# A nanobody against elongation factor 1-beta

The surface this nanobody covered on elongation factor 1-beta, from the archaeal TACK group, ran from a loop bearing a phenylalanine, across neighbouring strands, to an acidic helix.

Target sequence: MDKMARLIVTVKIMPSDINVNLKDVYEQLKSTLPKEYSVLNYEIVPIAFGLKSLLVNISMPEEKEGGTSELEDIISNMDNVQSVEVLRVSRTF

Starting nanobody: QVQLQESGGGLVAAGGSLRLSCAASGNIGIILYEGWYRQAPGKERELVASINSRGKLNYADSVKGRFTISRDNAKNTVYLAMASLKPEDTAVYYCAALIRQPRPGYPDRYRTNLYWGQGTQVTVSS

This is the structural model for those sequences.
Amino acid sequence: MDKMARLIVTVKIMPSDINVNLKDVYEQLKSTLPKEYSVLNYEIVPIAFGLKSLLVNISMPEEKEGGTSELEDIISNMDNVQSVEVLRVSRTF
Amino acid sequence: QVQLQESGGGLVAAGGSLRLSCAASGNIGIILYEGWYRQAPGKERELVASINSRGKLNYADSVKGRFTISRDNAKNTVYLAMASLKPEDTAVYYCAALIRQPRPGYPDRYRTNLYWGQGTQVTVSS
């Protein structure tokens, strides 16, 4: 099989409070996701009240049953995560 | 949808007092943070005061001891009591709220959105 089609999913992760270390959340995400996901990069974006969000680009198989549902479920159940939202889904190849 | 509406701005002499109000309306979820920013001409918007869901208060150093933030949960209204006003307090004051809400159609999923009011002018004359 040549290159399989993949999606790049941009997620916005809101921490549970101002003192959450978002780099730690990013590292936990990398160790938590199943191997079919590839965590590509992140950005920390100030929001308000001293709170920052974590934007992460994640590669996943296009044909994954349920789309981004499993990814969102995993992230929403992580410690120190208030919410997760898919901002963009882009196809590669 | 959440709407924030400020009121209480105006012109006041130095040393005077004002009380700003911010009424929230619409489908209000869980308010994680709310408070007041201000923006003077030619300056960046700065945080003035905030209150979080646990009632923890935070103030900019420039207003400590002079401004008091409070909340009336029954009215979904946050207040900024401003005393000992100085000309440098002149700015447009904005109410802001960071609100956790269920995603439409996905009641066990959440999103967190930032909402702003339209602003109210406070002018302190010397």
């Amino acid at each position: 099989m040549d290159k399989m089609a993949r999606l790049i999913v941009t997620v916005k992760i809101m921490p549970s409070d101002i003192n959450v270390n978002l780099k730690d959340v990013y590292e936990q995400l990398k160790s938590t996701l199943p191997k079919e996901y590839s965590v590509l990069n992140y950005e920390i974006v100030p929001i308000a009240f001293g709170l920052k969000s974590l934007l992460v680009n994640i590669s996943m198989p296009e044909e994954k049953e349920g789309g981004t549902s499993e990814l969102e479920d995993i992230i929403s159940n992580m410690d120190n995560v208030q919410s997760v939202e898919v901002l963009r889904v882009s196809r590669t190849f | 949808q959440v709407q924030l509406q400020e009121s209480g701005g105006g012109l006041v002499a130095a040393g005077g007092s004002l009380r700003l109000s911010c009424a929230a309306s619409g489908n209000i979820g869980i308010i994680l943070y709310e408070g007041w920013y201000r923006q003077a001409p030619g300056k960046e918007r700065e945080l003035v005061a905030s209150i979080n869901s646990r009632g923890k208060l935070n103030y900019a150093d420039s207003v400590k001891g002079r401004f008091t933030i409070s909340r009336d949960n029954a009215k979904n209204t946050v207040y900024l009591a401003m005393a000992s006003l100085k000309p440098e307090d002149t700015a447009v004051y904005y109410c802001a709220a960071l609100i956790r809400q269920p995603r439409p159609g996905y009641p066990d999923r959440y999103r967190t959105n930032l909402y702003w009011g339209q602003g109210t002018q406070v002018t302190v004359s010397s």

Numbering is sequential along each chain, not by antibody convention, and mutations are always in the binder. All structures and outcomes were computed, and none was confirmed by experiment.

## 1. R109M, Y110S

In CDR3, Arg109 formed a salt bridge with target Asp73 and hydrogen-bonded to the Ser69 backbone, while Tyr110 grazed target Ser83 and Val84. Carrying these mutations, the binder was predicted to bind worse than the starting design. Met109 merely rested against target Glu72, and binder Thr112 lost a backbone hydrogen bond. Removing a positive charge beside the acidic helix probably hurt.

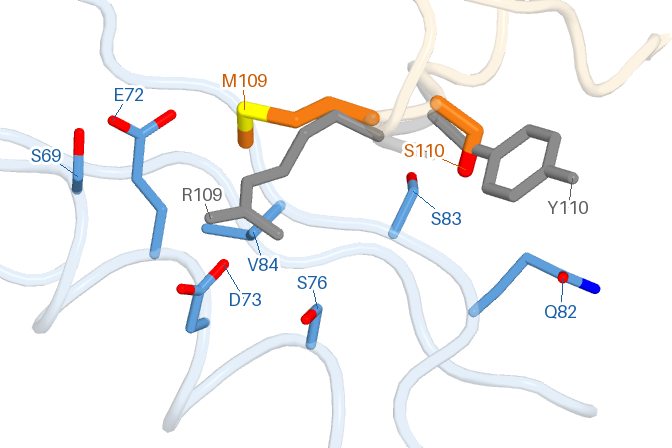
R109M and Y110S near target Ser69, Glu72, Asp73 and Ser83, with old side chains gray, new ones orange and target residues blue. These views use one predicted model apiece and draw its polar contacts as dashes; some don't hold up in repeat predictions, and the text doesn't count them.

## 2. Y33R, R100Q, R111H

Tyr33 in CDR1 lay against target Phe49; in CDR3, Arg100 hydrogen-bonded to target Gln82 and Arg111 leaned on Glu85. The variant showed a large loss in predicted affinity. No reliable complex emerged, although trading an aromatic ring for a charge beside Phe49 was a plausible cause.

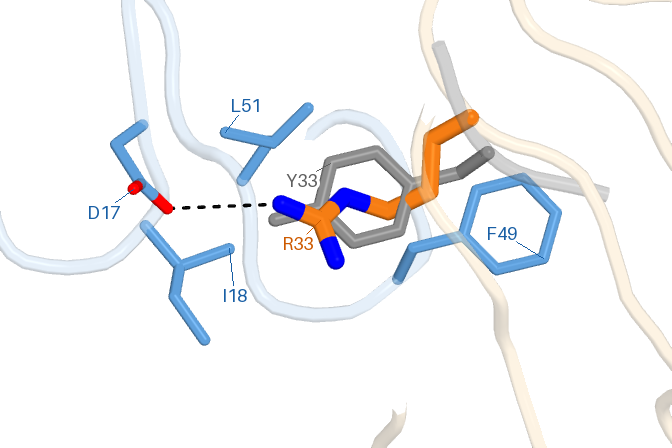
Y33R near target Ile18, Phe49 and Leu51.

## 3. L32Q, R100S

Leu32 in CDR1 and Arg100 both touched target Gln82. The mutated binder matched the current lead in predicted binding and was not kept. Both replacements still reached Gln82, suggesting that the arginine's hydrogen bond was dispensable.

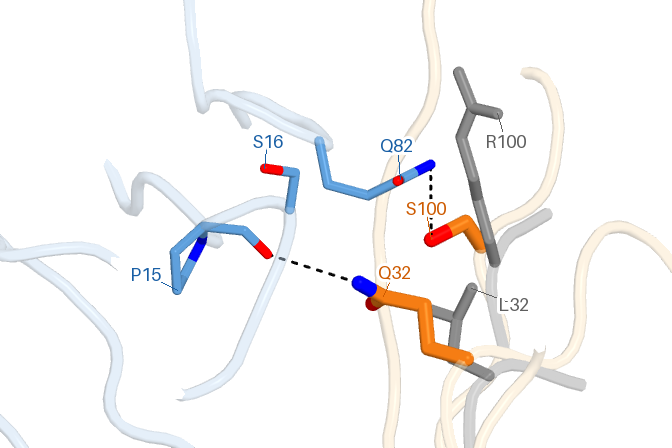
L32Q and R100S near target Ser16 and Gln82.

## 4. S50F, R103K, L114V

Ser50 in CDR2 touched target Phe49; in CDR3, Arg103 paired with target Glu72 and Leu114 rested on Ala48. With these mutations, the binder was expected to bind worse than the current lead. Phe50 and Val114 kept their partners, while Lys103 lost the salt bridge. That was the visible loss, but crowding by Phe50 could also have mattered.

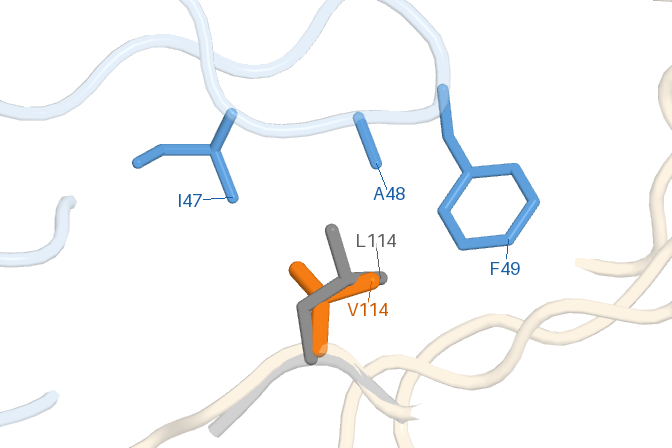
L114V near target Ile47, Ala48 and Phe49.

## 5. S50D, T112R

Ser50 bordered target Phe49, and Thr112 in CDR3 touched target Met14 while hydrogen-bonding to Lys12 and Ser83. Modelled affinity fell sharply. The binder had no dependable placement, perhaps because both mutations put charges against hydrophobic side chains.

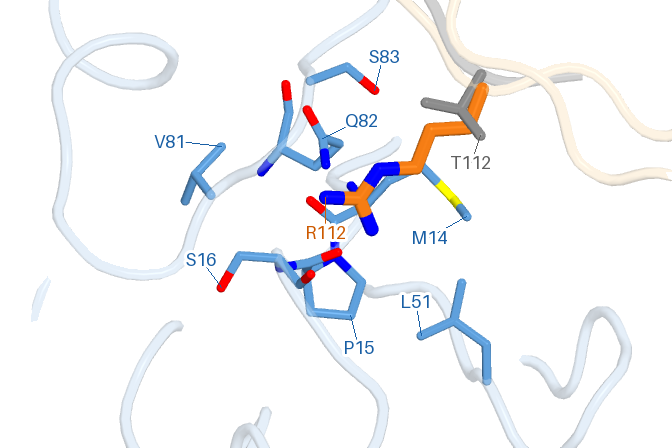
T112R, overlaid on the earlier pose, near target Met14, Gln82 and Ser83.

## 6. G35F, R109K

Gly35 in CDR1 just brushed target Phe49, and Arg109 held the acidic helix. This binder fell far short of the current lead in predicted binding. It shifted: Phe35 met target Leu51, Lys109 paired with Glu72, and binder Tyr33, Leu47 and Ser50 all left Phe49. The added ring probably filled space that Phe49 needed.

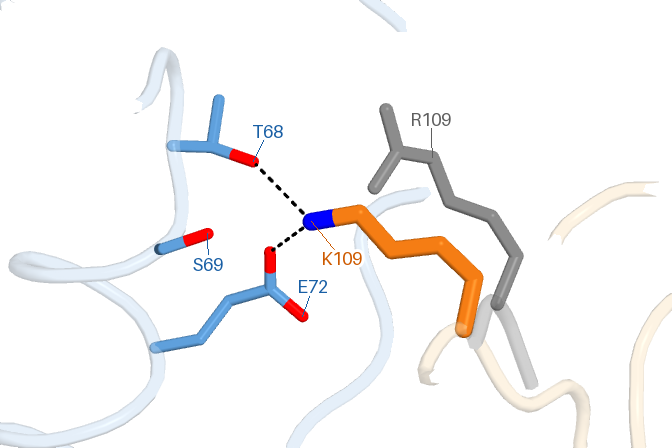
R109K, with the old binder overlaid on the new pose, near target Thr68, Ser69 and Glu72.

## 7. Y33R, L114V

Tyr33 and Leu114 flanked the target's phenylalanine loop, at Phe49 and Ala48 respectively. Carrying both mutations, the binder was predicted to bind far worse. Arg33 hydrogen-bonded to the Phe49 backbone and Val114 also reached target Ile47 and Leu51, but in a displaced pose. These gains apparently could not offset contacts lost by binder Leu32, Leu47 and Arg111.

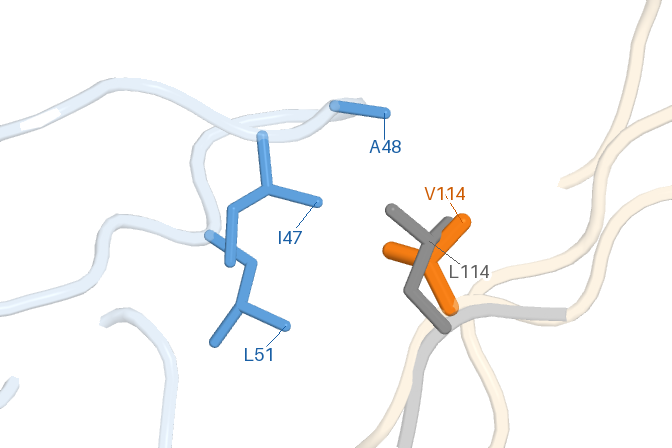
L114V, with the old binder overlaid on the new pose, near target Ile47, Ala48 and Leu51.

## 8. Y33F, S50F, R111Y

Tyr33 and Ser50 lay against target Phe49, and Arg111 against Glu85. The result was a loss in computed affinity. Phe33 additionally reached target Ile18 and Leu51, and the other two kept their partners, but binder Thr112 lost its backbone bond to Lys12. That loss, or removing the charge beside Glu85, may have outweighed the extra packing.

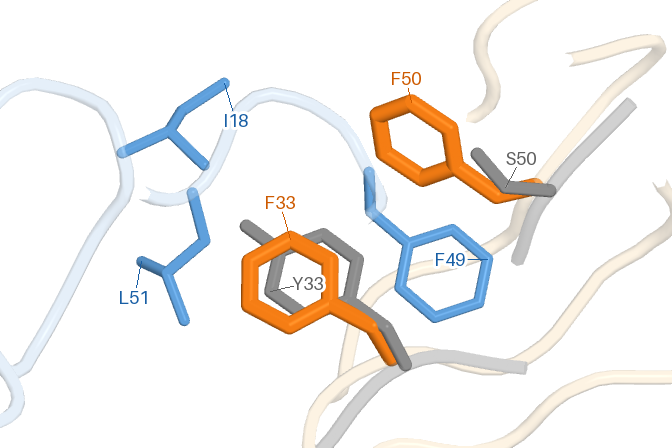
Y33F and S50F near target Ile18, Phe49 and Leu51.

## 9. G35D, S50P, T112I

Gly35 and Ser50 bordered target Phe49, while Thr112 sat on Met14. In the model, this binder badly underperformed the current lead. Its position was uncertain; an aspartate beside the aromatic ring, or a proline straining CDR2, could have been responsible.

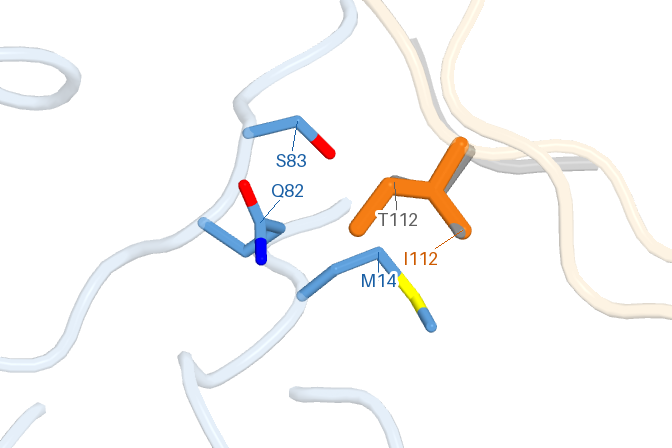
T112I, overlaid on the earlier pose, near target Met14, Gln82 and Ser83.

## 10. Y33L, A96V, R100K

Tyr33 and CDR3's Ala96 both touched target Phe49, and Arg100 bonded to Gln82. The mutant was expected to bind far worse than the current lead. All three replacements kept their partners, though Lys100 made no hydrogen bond and binder Leu98 lost Phe49. The pocket around that ring seemed to need a particular shape as well as hydrophobicity.

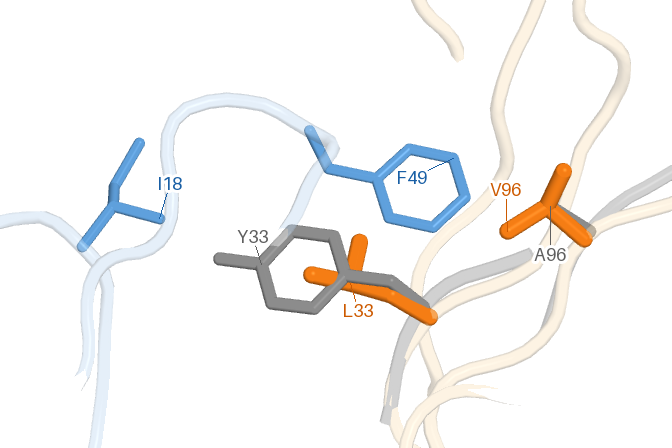
Y33L and A96V near target Ile18 and Phe49.

## 11. Y33F, A96Q, R109Q

Tyr33 and Ala96 lined the pocket for target Phe49, and Arg109 paired with Asp73. Predicted affinity dropped steeply. No credible arrangement was found, possibly because Gln96 crowded the pocket while Gln109 gave up the charge.

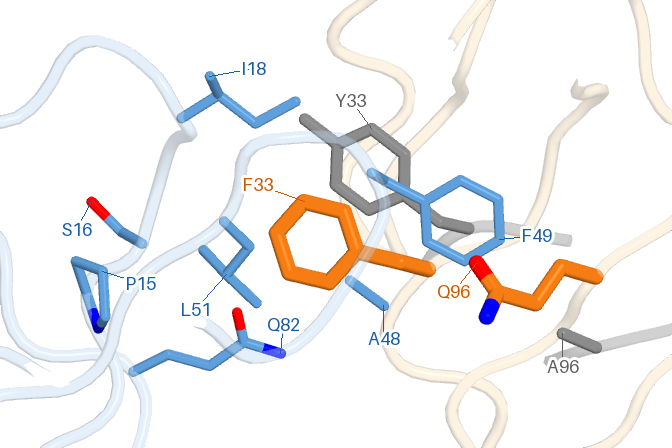
Y33F and A96Q near target Ile18, Ala48, Phe49 and Leu51.

## 12. L32F, E34R, Y106R

In CDR1, Leu32 touched target Gln82 and Glu34 grazed Phe49; Tyr106 in CDR3 had no consistent partner. The binder with these mutations was predicted to outbind the current lead, and replaced it. Phe32 spread across target Ser16, Leu51 and Gln82, Arg106 formed salt bridges with Glu72 and Asp73, and Arg34 remained peripheral. Broader packing and better charge complementarity probably both helped, though neither was tested alone.

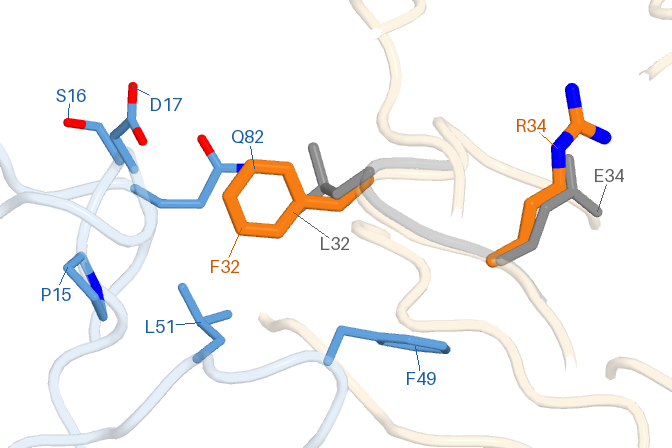
L32F and E34R near target Ser16, Phe49, Leu51 and Gln82.

## 13. F32I, R111Y, L114Y

Phe32 covered target Ser16, Leu51 and Gln82, Arg111 leaned on Glu85, and Leu114 on Ala48. With these changes, modelled binding was far worse than the new lead's. The complex could not be placed reliably, so removing one ring and adding two elsewhere could not be judged separately.

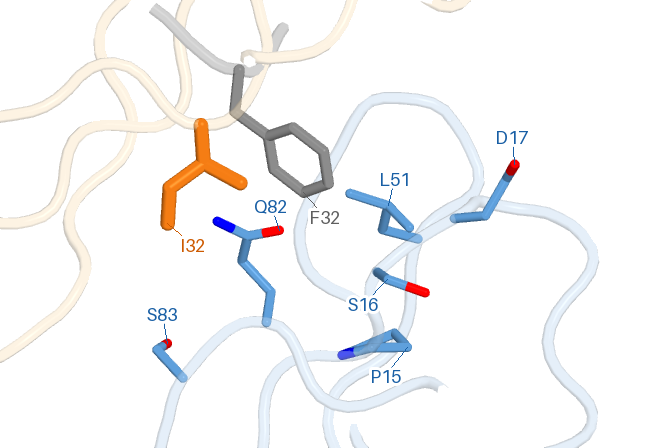
F32I near target Ser16, Leu51 and Gln82.

## 14. F32L, R109V, R111T

Phe32 spanned target Ser16, Leu51 and Gln82, while Arg109 and Arg111 met the target acids Asp73 and Glu85. The variant lost predicted affinity. Leu32 reached only Gln82, Val109 hardly met the helix, and Thr111 stayed on Glu85. New hydrogen bonds to the target backbone apparently did not repay the lost packing and charge.

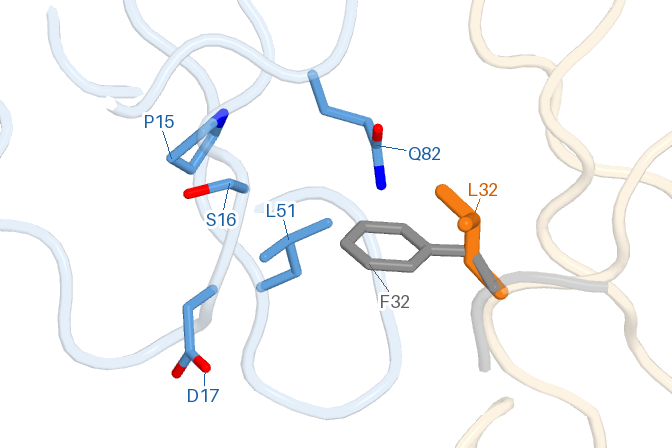
F32L near target Ser16, Leu51 and Gln82.

## 15. R103P, R106S, T112F

Arg103 and Arg106 both paired with target Glu72, the latter also with Asp73, and Thr112 sat on Met14. This binder underperformed the current lead in the prediction. Pro103 and Ser106 lost touch with the target, and Phe112 lay on Met14 and Ser83 without hydrogen bonds. Stripping both charges from the helix was a likely cost.

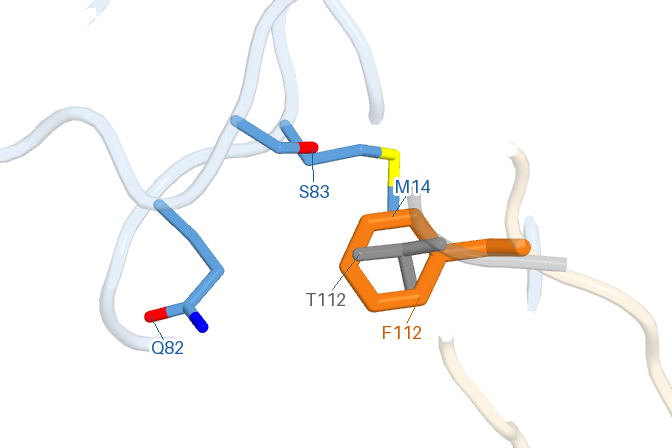
T112F near target Met14, Gln82 and Ser83.

## 16. Y33S, S50R

Tyr33 and Ser50 both touched target Phe49. Carrying these mutations, the binder was expected to bind far worse. No trustworthy pose resulted, plausibly because one wall of the pocket was removed and another became bulky and charged.

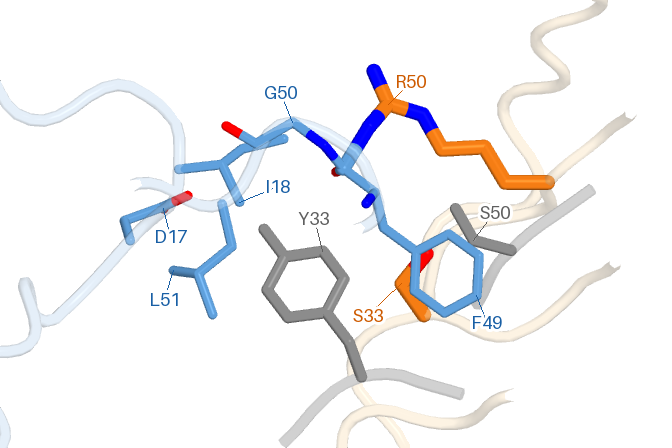
Y33S and S50R near target Ile18, Phe49 and Leu51.

## 17. G35S, Y110W, L114Y

Gly35 grazed target Phe49, Tyr110 skimmed Ser83 and Val84, and Leu114 rested on Ala48. The computed loss in affinity was large. The pose was unresolved, but larger residues at 35 and 114 may have crowded the phenylalanine loop.

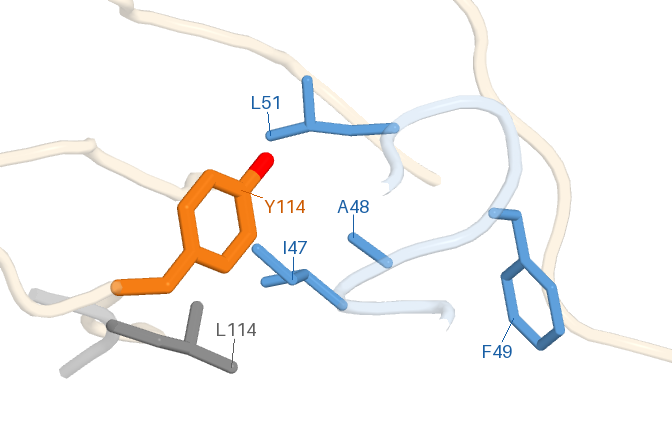
L114Y near target Ile47, Ala48, Phe49 and Leu51.

## 18. R103I, T112V

Arg103 paired with target Glu72, and Thr112 touched Met14 while bonding to Lys12 and Ser83. The mutant was predicted to outbind the current lead and took its place. Ile103 moved onto target Glu85, and Val112 kept Met14 without the hydrogen bonds. Binder Arg111 gained a salt bridge to Glu85, and Tyr33 reached Ile18. Arg106 may have made Arg103 redundant, while valine offered Met14 a nonpolar partner of threonine's size.

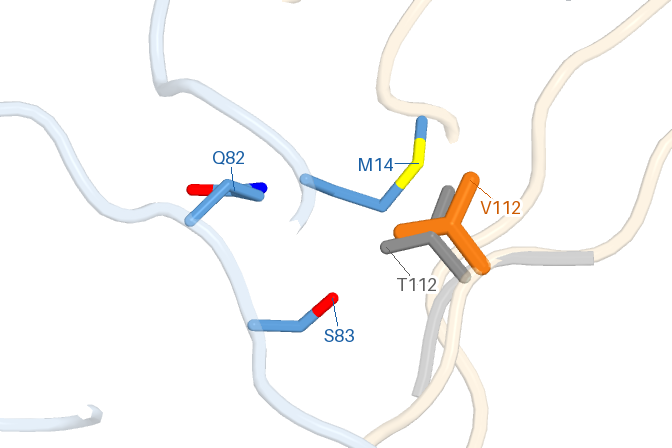
T112V near target Met14, Gln82 and Ser83.

## 19. I99L, R100K, Y110W

In CDR3, Ile99 had no lasting contact, Arg100 lay against target Gln82, and Tyr110 skimmed Ser83 and Val84. With these mutations, the binder was predicted to bind better and became the current lead. Lys100 hydrogen-bonded to the Gln82 backbone, while Leu99 and Trp110 added no contacts. The bond may have helped, but R100K and Y110W had each appeared in much poorer candidates, so context evidently mattered.

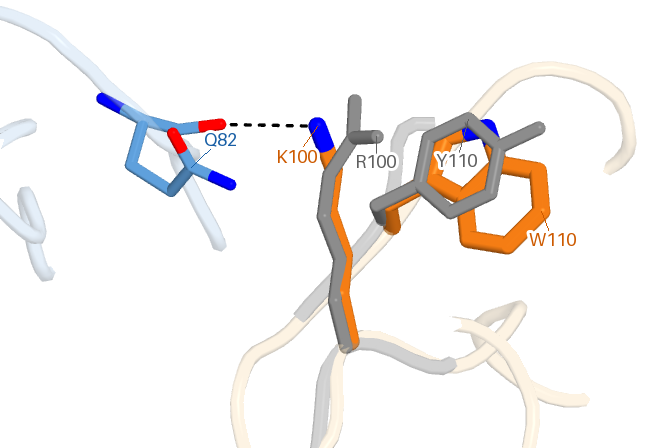
Y110W and R100K near target Gln82.

## What the target wants

The best design combined the mutations of candidates 12, 18 and 19, and was predicted to bind far better than the start, with a confidently modelled interface.

Final nanobody: QVQLQESGGGLVAAGGSLRLSCAASGNIGIIFYRGWYRQAPGKERELVASINSRGKLNYADSVKGRFTISRDNAKNTVYLAMASLKPEDTAVYYCAALLKQPIPGRPDRWRVNLYWGQGTQVTVSS

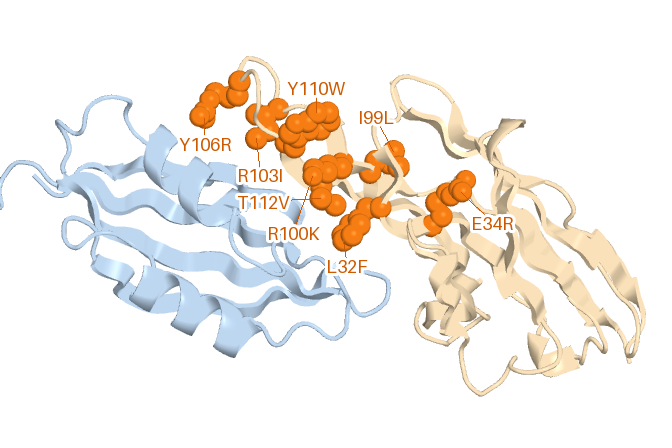
The final complex, with the target pale blue, the binder pale orange and side chains that differ from the start as orange spheres.

Because mutations came in groups, single-position preferences remain inferences. The predictions favored an intact pocket for target Phe49, built from binder Tyr33, Tyr37, Leu47, Ser50, Ala96 and Leu98, with Leu114 on neighbouring Ala48 and no side chain at 35. Around it, they favored an aromatic at 32 reaching target Ser16, Leu51 and Gln82, a compact valine at 112 on Met14, and lysine at 100 by the Gln82 backbone. The acidic patch was best served by arginines at 106 and 109 facing Glu72 and Asp73, and at 111 facing Glu85, alongside Ile103.

The predictions argued against adding bulk or charge around Phe49, replacing Tyr33, or giving up those three arginines.